Mutations in a minibinder directed at a Xanthomonadaceae lysozyme inhibitor of the LprI family

Target sequence: MEANNRDAAVLRPDYQACIAASGGVTPVMQDCIEAEAEFQAGRLASVYAKLLALLSAGNRAALESEQSAWMREKDAACAWNADEEGQGQRLEGNECALQMTASRADTLEKRLQSP

Starting binder sequence (79 residues): QKEEAIIEVADKFAKYLRKFRDHHHGSFFGRDFDDDDDDDAFEIFLSFISSYDFDDDEFLELVDIFLHLIDYFFPRPRR

Here is the predicted structure of the unmutated complex.
């Protein structure tokens, strides 16, 4: 039960099956990541919208600040340089963004369910 | 309950904005609220609430939520 930092957020079984079927082929792995990232981004947007609806106006401003800061943190942590780096770094950056997005959705979802 | 309806409308609008951003690659859903783009977005927002019987206070609440969602999907460039 030791935590893997790369797998802190729970991703869909479809994603794991997609990666397993890829045989380590980078373009195929990129497709797997893109599909799961689309799902997790939609999940994050939905829980964020629901939280905004439950909060008072002052608390909405605080949540917006948090979300903006999180987005900047994600972009910085997952950055890769398209001009100087190859497809492996692109893959790692996209996987980084996927994990952070799923983790953020988990965090906000718990706030939505907690008094 | 009206609270549940507000949550439902917010979720629907977030889904619309996400698809709009993806379709237009983040362009032309203007955050500056020029008359052209703001009118289209506001009309969509009004269409989402038209099936509910929200009072004036609830409408103002939804406007506030709407503006926060716009900021999320179309953040202003940093200065």
């Amino acid at each position: 039960m030791e935590a893997n930092n790369r797998d802190a957020a729970v991703l869909r079984p479809d994603y794991q099956a997609c990666i397993a079927a890829s045989g380590g082929v980078t373009p195929v792995m990129q497709d797997c990541i893109e599909a799961e990232a689309e799902f997790q981004a939609g999940r994050l947007a939905s829980v964020y919208a629901k939280l905004l609806a439950l909060l008072s106006a002052g608390n909405r401003a605080a949540l917006e600040s948090e979300q903006s800061a999180w987005m900047r943190e994600k972009d910085a942590a997952c950055a890769w340089n398209a001009d100087e780096e190859g497809q492996g770094q692109r893959l790692e950056g996209n996987e980084c963004a996927l994990q952070m997005t799923a983790s953020r959705a988990d965090t906000l979802e718990k706030r939505l369910q907690s008094p | 309950q009206k609270e549940e309806a507000i949550i439902e409308v917010a979720d629907k609008f977030a889904k619309y904005l996400r698809k709009f951003r993806d379709h237009h690659h983040g362009s032309f859903f203007g955050r500056d609220f020029d008359d052209d783009d703001d009118d289209d977005a506001f009309e969509i927002f009004l269409s989402f609430i038209s099936s509910y019987d929200f009072d004036d206070d609830e409408f103002l609440e939804l406007v506030d939520i709407f503006l926060h969602l716009i900021d999320y999907f179309f953040p202003r460039p940093r200065r």

The site was a largely helical surface between target Glu38 and Met71, with alanines and leucines bordered by charged side chains. The binder faced it with helices 1 and 3. All structures and binding effects described here were model predictions, not experimental findings. Each candidate was built on, and compared with, the best design so far, termed the parent.

For p.His68Trp/p.Arg78Asp, predicted binding strength shrank sharply. Binder His68, in helix 3, had rested against target Leu52, Arg60 and Glu64 and hydrogen-bonded to Glu64, while loop residue Arg78 had no lasting contact. The bulkier indole may have crowded this spot, but the candidate could not be placed reliably and neither mutation was isolated.

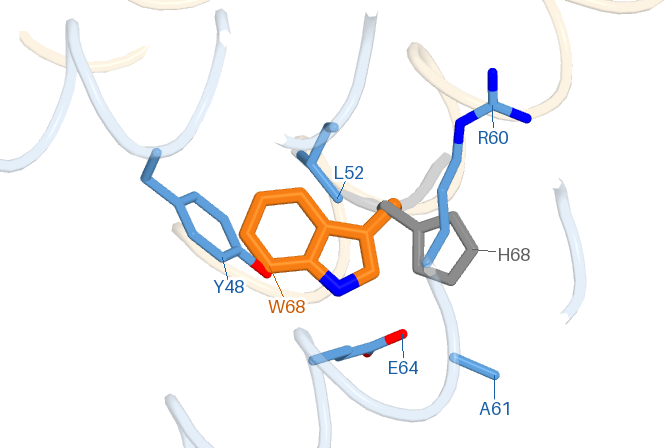
Binder p.His68Trp overlaid on the parent pose near target Leu52, Arg60 and Glu64, with the old side chain gray, the new one orange and target residues blue. The close-ups each come from a single predicted structure, whose polar contacts are dashed; the discussion ignores those that don't recur across predictions.

Judged against the parent, the modelled hold of p.Ile6Val/p.Phe73Tyr was looser. Binder Ile6 (helix 1) had sat against target Ala53, and Phe73 (helix 3) against target Ala45. Both replacements only grazed these partners. A new hydrogen bond from binder Tyr72 to target Gln67 apparently did not make up for the poorer nonpolar fit.

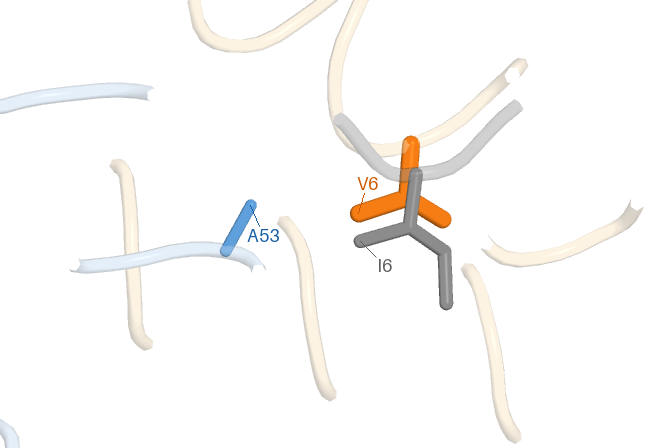
Binder p.Ile6Val beside target Ala53.

Carrying p.Ile6Val/p.Tyr72Ala/p.Arg78Gln, the binder was predicted to bind far worse, and no dependable pose emerged. Binder Tyr72, in helix 3, had spanned target Ala45, Tyr48, Gln67 and Met71, a surface that a methyl group could not cover. Losing the ring was a plausible cause, although the shortened residue 6 may have contributed.

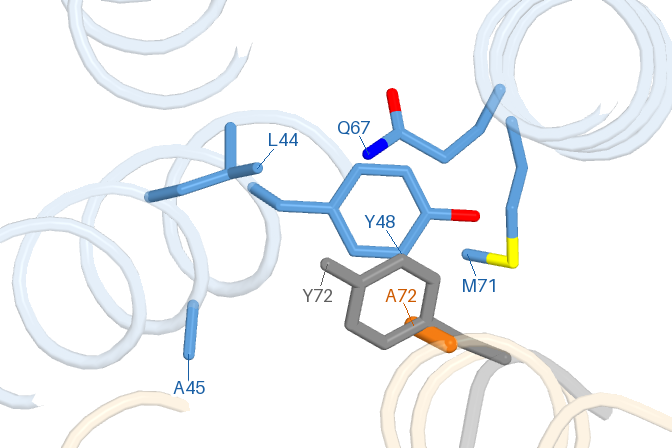
Binder p.Tyr72Ala with target Ala45, Tyr48, Gln67 and Met71.

Incorporating p.Glu61Ala/p.His68Gly/p.Arg78Asn reduced predicted affinity. In helix 3, binder residue 61 lost its salt bridge to target Arg60, and Gly68 only brushed target Glu64. Residue 78 remained disengaged, and binder Asp71 no longer lay near the like charge of Glu64. The combined contact losses, or glycine's tendency to destabilize helices, could have been responsible.

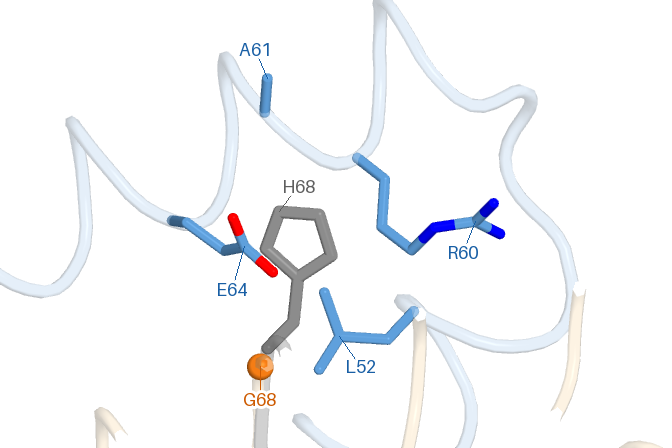
Binder p.His68Gly near target Leu52, Arg60 and Glu64.

With p.Glu3Asp/p.Leu69Lys/p.Asp71Ser, the modelled complex appeared much less stable, and its geometry was uncertain. In the parent, binder Glu3 (helix 1) touched target Leu54, Asp71 lay near target Glu64, and Leu69 (helix 3) nestled among target Tyr48, Ala49 and Leu52. Burying a lysine charge in that nonpolar patch seemed the likeliest liability.

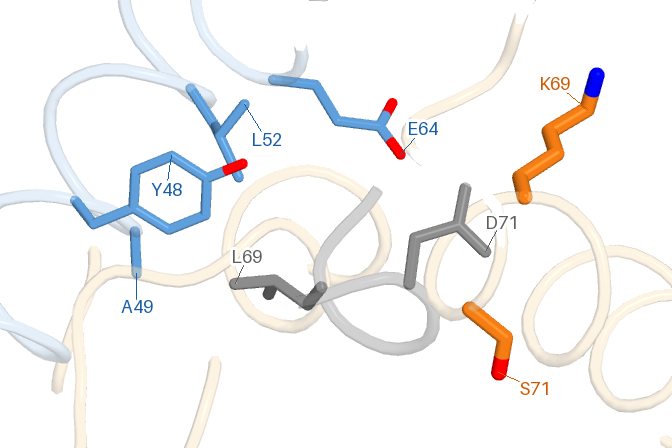
Binder p.Leu69Lys/p.Asp71Ser overlaid on the parent pose, with target Tyr48, Ala49, Leu52 and Glu64.

Against the parent, p.Ala14Leu/p.Arg18Met was predicted to make a much poorer binder, for which no reliable placement was found. In helix 1, binder Ala14 had skimmed target Ala45 and Ala49, while Arg18 lay over target Ala41 and Gly42 and hydrogen-bonded to the Glu38 backbone. Leucine may have been too large at position 14, though the methionine's role was unresolved.

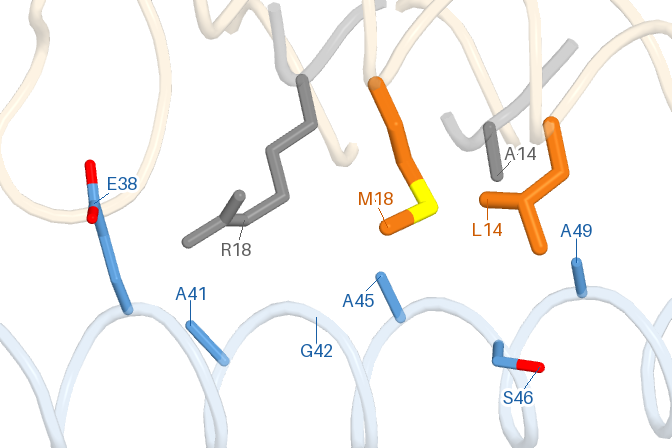
Binder p.Ala14Leu/p.Arg18Met facing target Glu38, Ala41, Gly42, Ala45 and Ala49.

For p.Gln1Ser/p.Arg18Phe, computed binding strength grew. Binder Phe18 gave up the backbone hydrogen bond but lay against target Glu38, Ala41 and Gly42. Alanine and glycine leave a shallow surface that suits a flat ring, so this probably explained the gain, since binder residue 1 made no persistent contact before or after. Binder Glu3 lost its contact with target Leu54. This candidate became the parent.

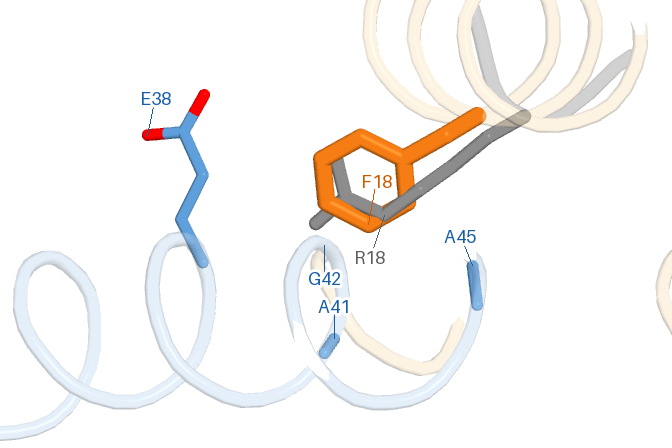
Binder p.Arg18Phe with target Glu38, Ala41 and Gly42.

The predicted hold of p.Asp11Phe/p.Phe73Met was far looser than the new parent's, with no trustworthy pose. Binder Asp11, in helix 1, had hydrogen-bonded to target Ser46 and leaned against Lys50, a polar setting ill suited to phenylalanine. Methionine also replaced the ring that covered target Ala45, so either mutation could have mattered.

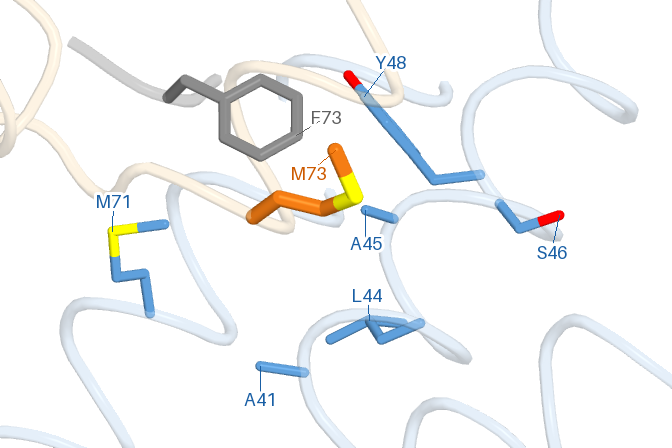
Binder p.Phe73Met overlaid on the parent pose near target Leu44, Ala45 and Tyr48.

Carrying p.Ala14Trp/p.Phe29Tyr, the binder was expected to bind worse. Binder Trp14 reached target Gly42, Ala45, Ser46 and Ala49, while loop residue 29 remained disengaged. However, binder Ala10 lost target Ala49, and Asp11 lost both Ser46 and Lys50. The indole may have propped helix 1 away from the target, consistent with limited room at position 14.

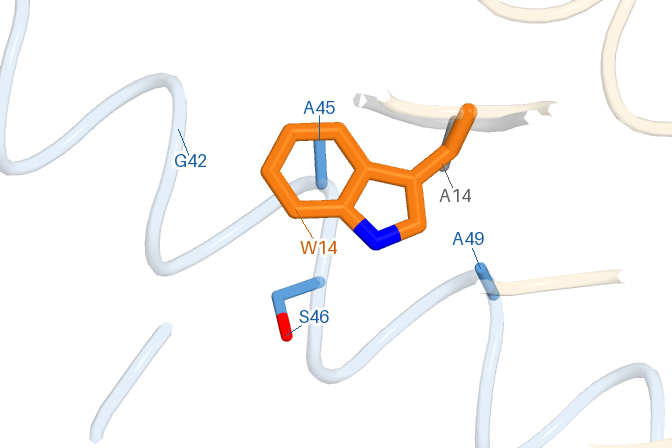
Binder p.Ala14Trp with target Gly42, Ala45, Ser46 and Ala49.

Incorporating p.Phe28Thr/p.Tyr72Phe/p.Phe73Trp greatly reduced predicted affinity. Binder Phe72 kept target Tyr48, Gln67 and Met71 but lost Ala45, which now met binder Trp73 and Ala14. Trp73 also reached target Leu44, and loop residue 28 had no stable contact in either form. These modest shifts did not account for so large a decline.

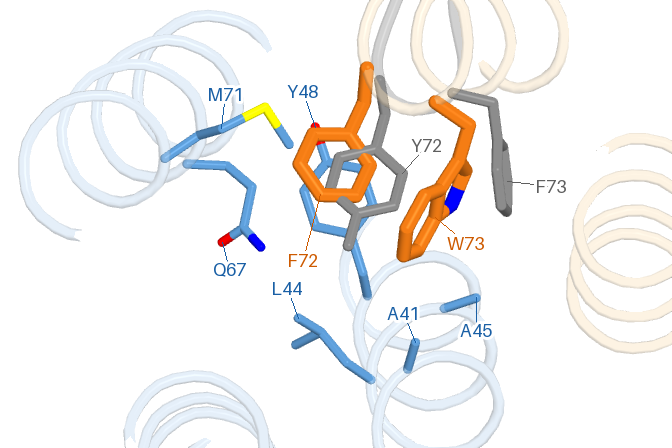
Binder p.Tyr72Phe/p.Phe73Trp near target Leu44, Ala45, Tyr48, Gln67 and Met71.

With p.Glu3Gln/p.Asp22Lys/p.Asp71Arg, the modelled complex appeared more stable. Binder Asp22 (helix 1) and Asp71 (helix 3) had sat near the like charges of target Glu38 and Glu64, respectively. Lys22 and Arg71 now lay against those glutamates and formed salt bridges, while binder Gln3 grazed target Ala53 and Leu54. Turning repulsion into attraction probably helped, although no single mutation could be credited. This candidate became the parent.

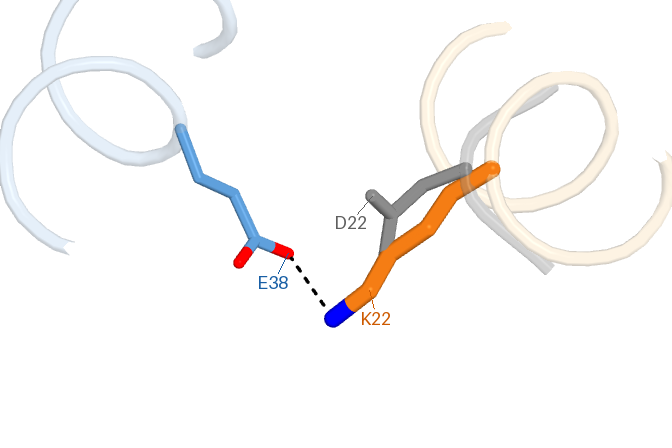
Binder p.Asp22Lys beside target Glu38.

Against this parent, p.Ile7Val/p.Phe29Gly left predicted binding about the same, and was not adopted. Binder Val7, in helix 1, retained isoleucine's contacts with target Lys50, Ala53 and Leu54, suggesting that a smaller branched hydrophobe sufficed. Loop residue 29 had no lasting target contact to lose.

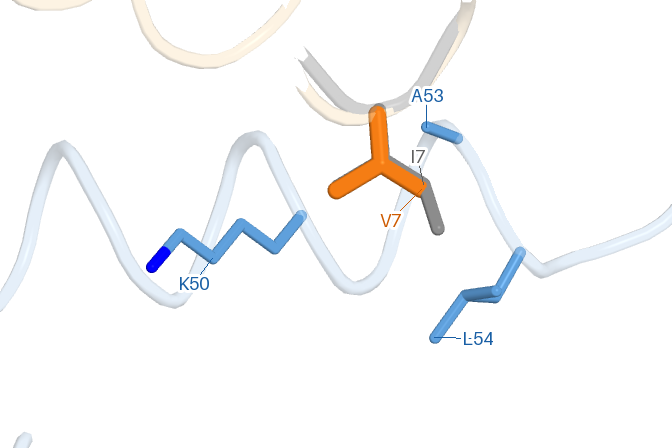
Binder p.Ile7Val with target Lys50, Ala53 and Leu54.

For p.Phe28Val/p.Glu61Gln, predicted binding strength persisted at about the parent's level. Binder Glu61 had rested on target Arg60 and formed a salt bridge with it, whereas Gln61 hydrogen-bonded to the backbone of target Ala53. One polar interaction may have substituted for the other. Residue 28 stayed disengaged, and the parent was retained.

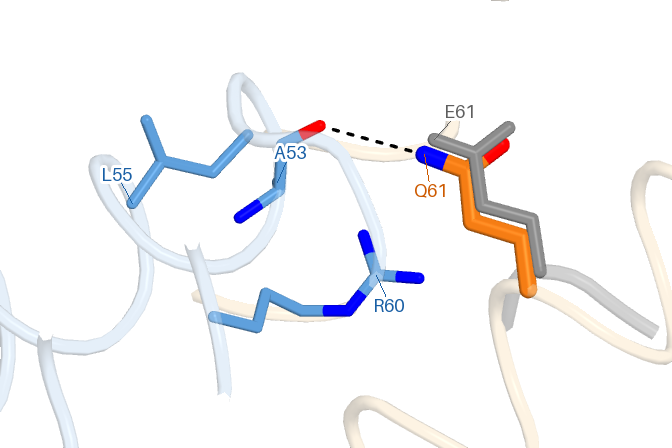
Binder p.Glu61Gln near target Ala53, Leu55 and Arg60.

The modelled hold of p.Ile7Val/p.Arg78Lys was neither appreciably firmer nor looser, so the parent stood. Binder Val7 again met target Lys50, Ala53 and Leu54, and the conservative exchange at loop residue 78 created no persistent contact.

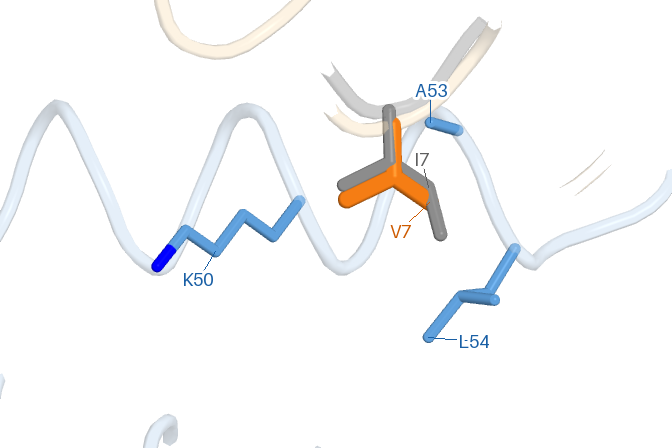
Binder p.Ile7Val facing target Lys50, Ala53 and Leu54.

Carrying p.Ile7Lys/p.Leu69Gly/p.Phe73Leu, the binder was predicted to bind far worse and could not be positioned with confidence. Binder Lys7 put a positive charge where isoleucine had touched target Lys50, Gly69 removed the side chain lying against target Tyr48, Ala49 and Leu52, and Leu73 replaced the ring over target Ala45. Nonpolar contact probably suffered along both helices.

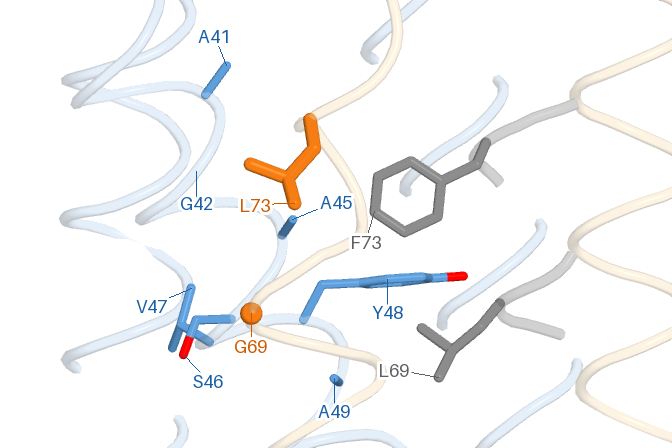
Binder p.Leu69Gly/p.Phe73Leu overlaid on the parent pose near target Ala45, Tyr48 and Ala49.

Incorporating p.Phe28Val/p.Glu61Gln/p.His68Ala did not appreciably alter predicted affinity, and the parent was kept. Binder Gln61 again bonded to the target Ala53 backbone, while Ala68 touched only target Leu52. Binder Ile65, Arg71 and Tyr72 also lost close packing with target Arg60, Glu64 and Ala45, respectively. Since p.Phe28Val/p.Glu61Gln alone had been neutral, His68 and its hydrogen bond seemed dispensable in this background, at least when replaced by helix-favoring alanine.

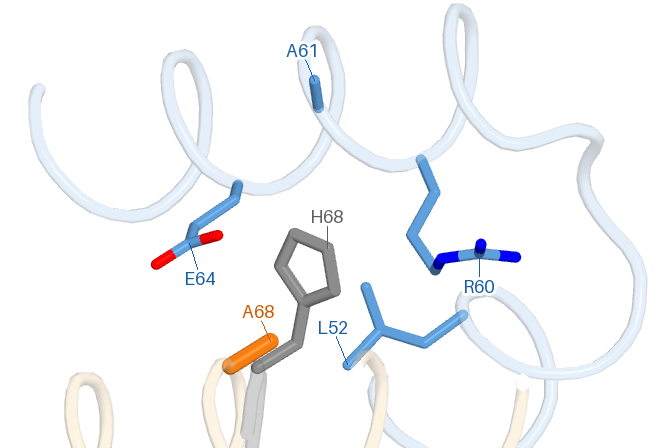
Binder p.His68Ala near target Leu52, Arg60 and Glu64.

With p.Ile7Asp/p.Ala10Phe, the modelled complex appeared much less stable. Binder Asp7 only brushed target Lys50 and Ala53, Phe10 scarcely met target Ala49, and Asp11 lost target Ser46 and Lys50. Binder Phe28 and His68 gained contacts with target Ala37 and Ala61, respectively. A charge at a nonpolar position and a ring in an alanine-sized space may together have unseated helix 1.

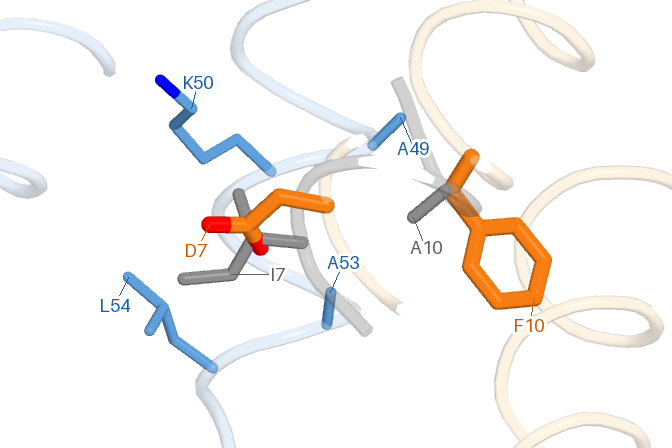
Binder p.Ile7Asp/p.Ala10Phe with target Ala49, Lys50, Ala53 and Leu54.

The best design overall carried p.Gln1Ser/p.Glu3Gln/p.Arg18Phe/p.Asp22Lys/p.Asp71Arg. It was predicted to bind far better than the starting binder, with a confidently modelled interface.

Final binder sequence: SKQEAIIEVADKFAKYLFKFRKHHHGSFFGRDFDDDDDDDAFEIFLSFISSYDFDDDEFLELVDIFLHLIRYFFPRPRR

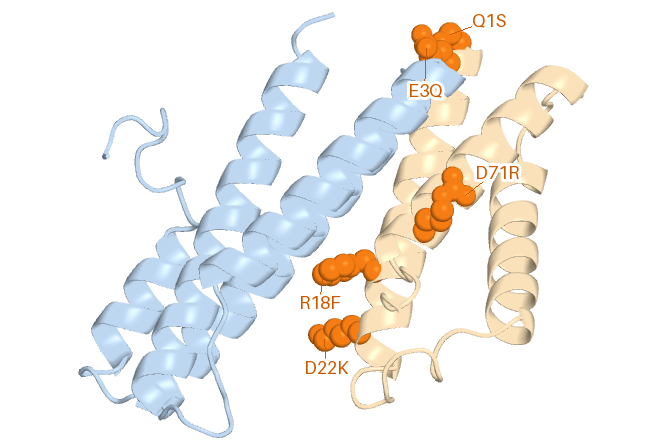
The final complex, with the target pale blue, the binder pale orange and side chains differing from the start shown as orange spheres.

The predictions favored a close-fitting nonpolar center, though most mutations were assessed only in combination. On binder helix 1, this meant isoleucine at 6 and isoleucine or valine at 7 against target Ala53 and its neighbors, small alanines at 10 and 14, and phenylalanine at 18 over target Ala41 and Gly42. On helix 3, Ile65 and Leu69 covered the patch around target Leu52, Tyr72 reached target Tyr48 and Met71, and Phe73 covered target Ala45.

Around that center, the models favored complementary polar groups: binder Asp11 at target Ser46, positive side chains at 22 and 71 opposite target Glu38 and Glu64, and Asp64 opposite target Arg60, although Asp64 was never varied. Binder position 61 tolerated glutamine, and 68 tolerated alanine. Predicted binding fell in candidates with added bulk at 10, 14 or 68, charge at 7 or 69, glycine in helix 3, or replacements for Ile6, Asp11, Tyr72 or Phe73, making these the changes to avoid.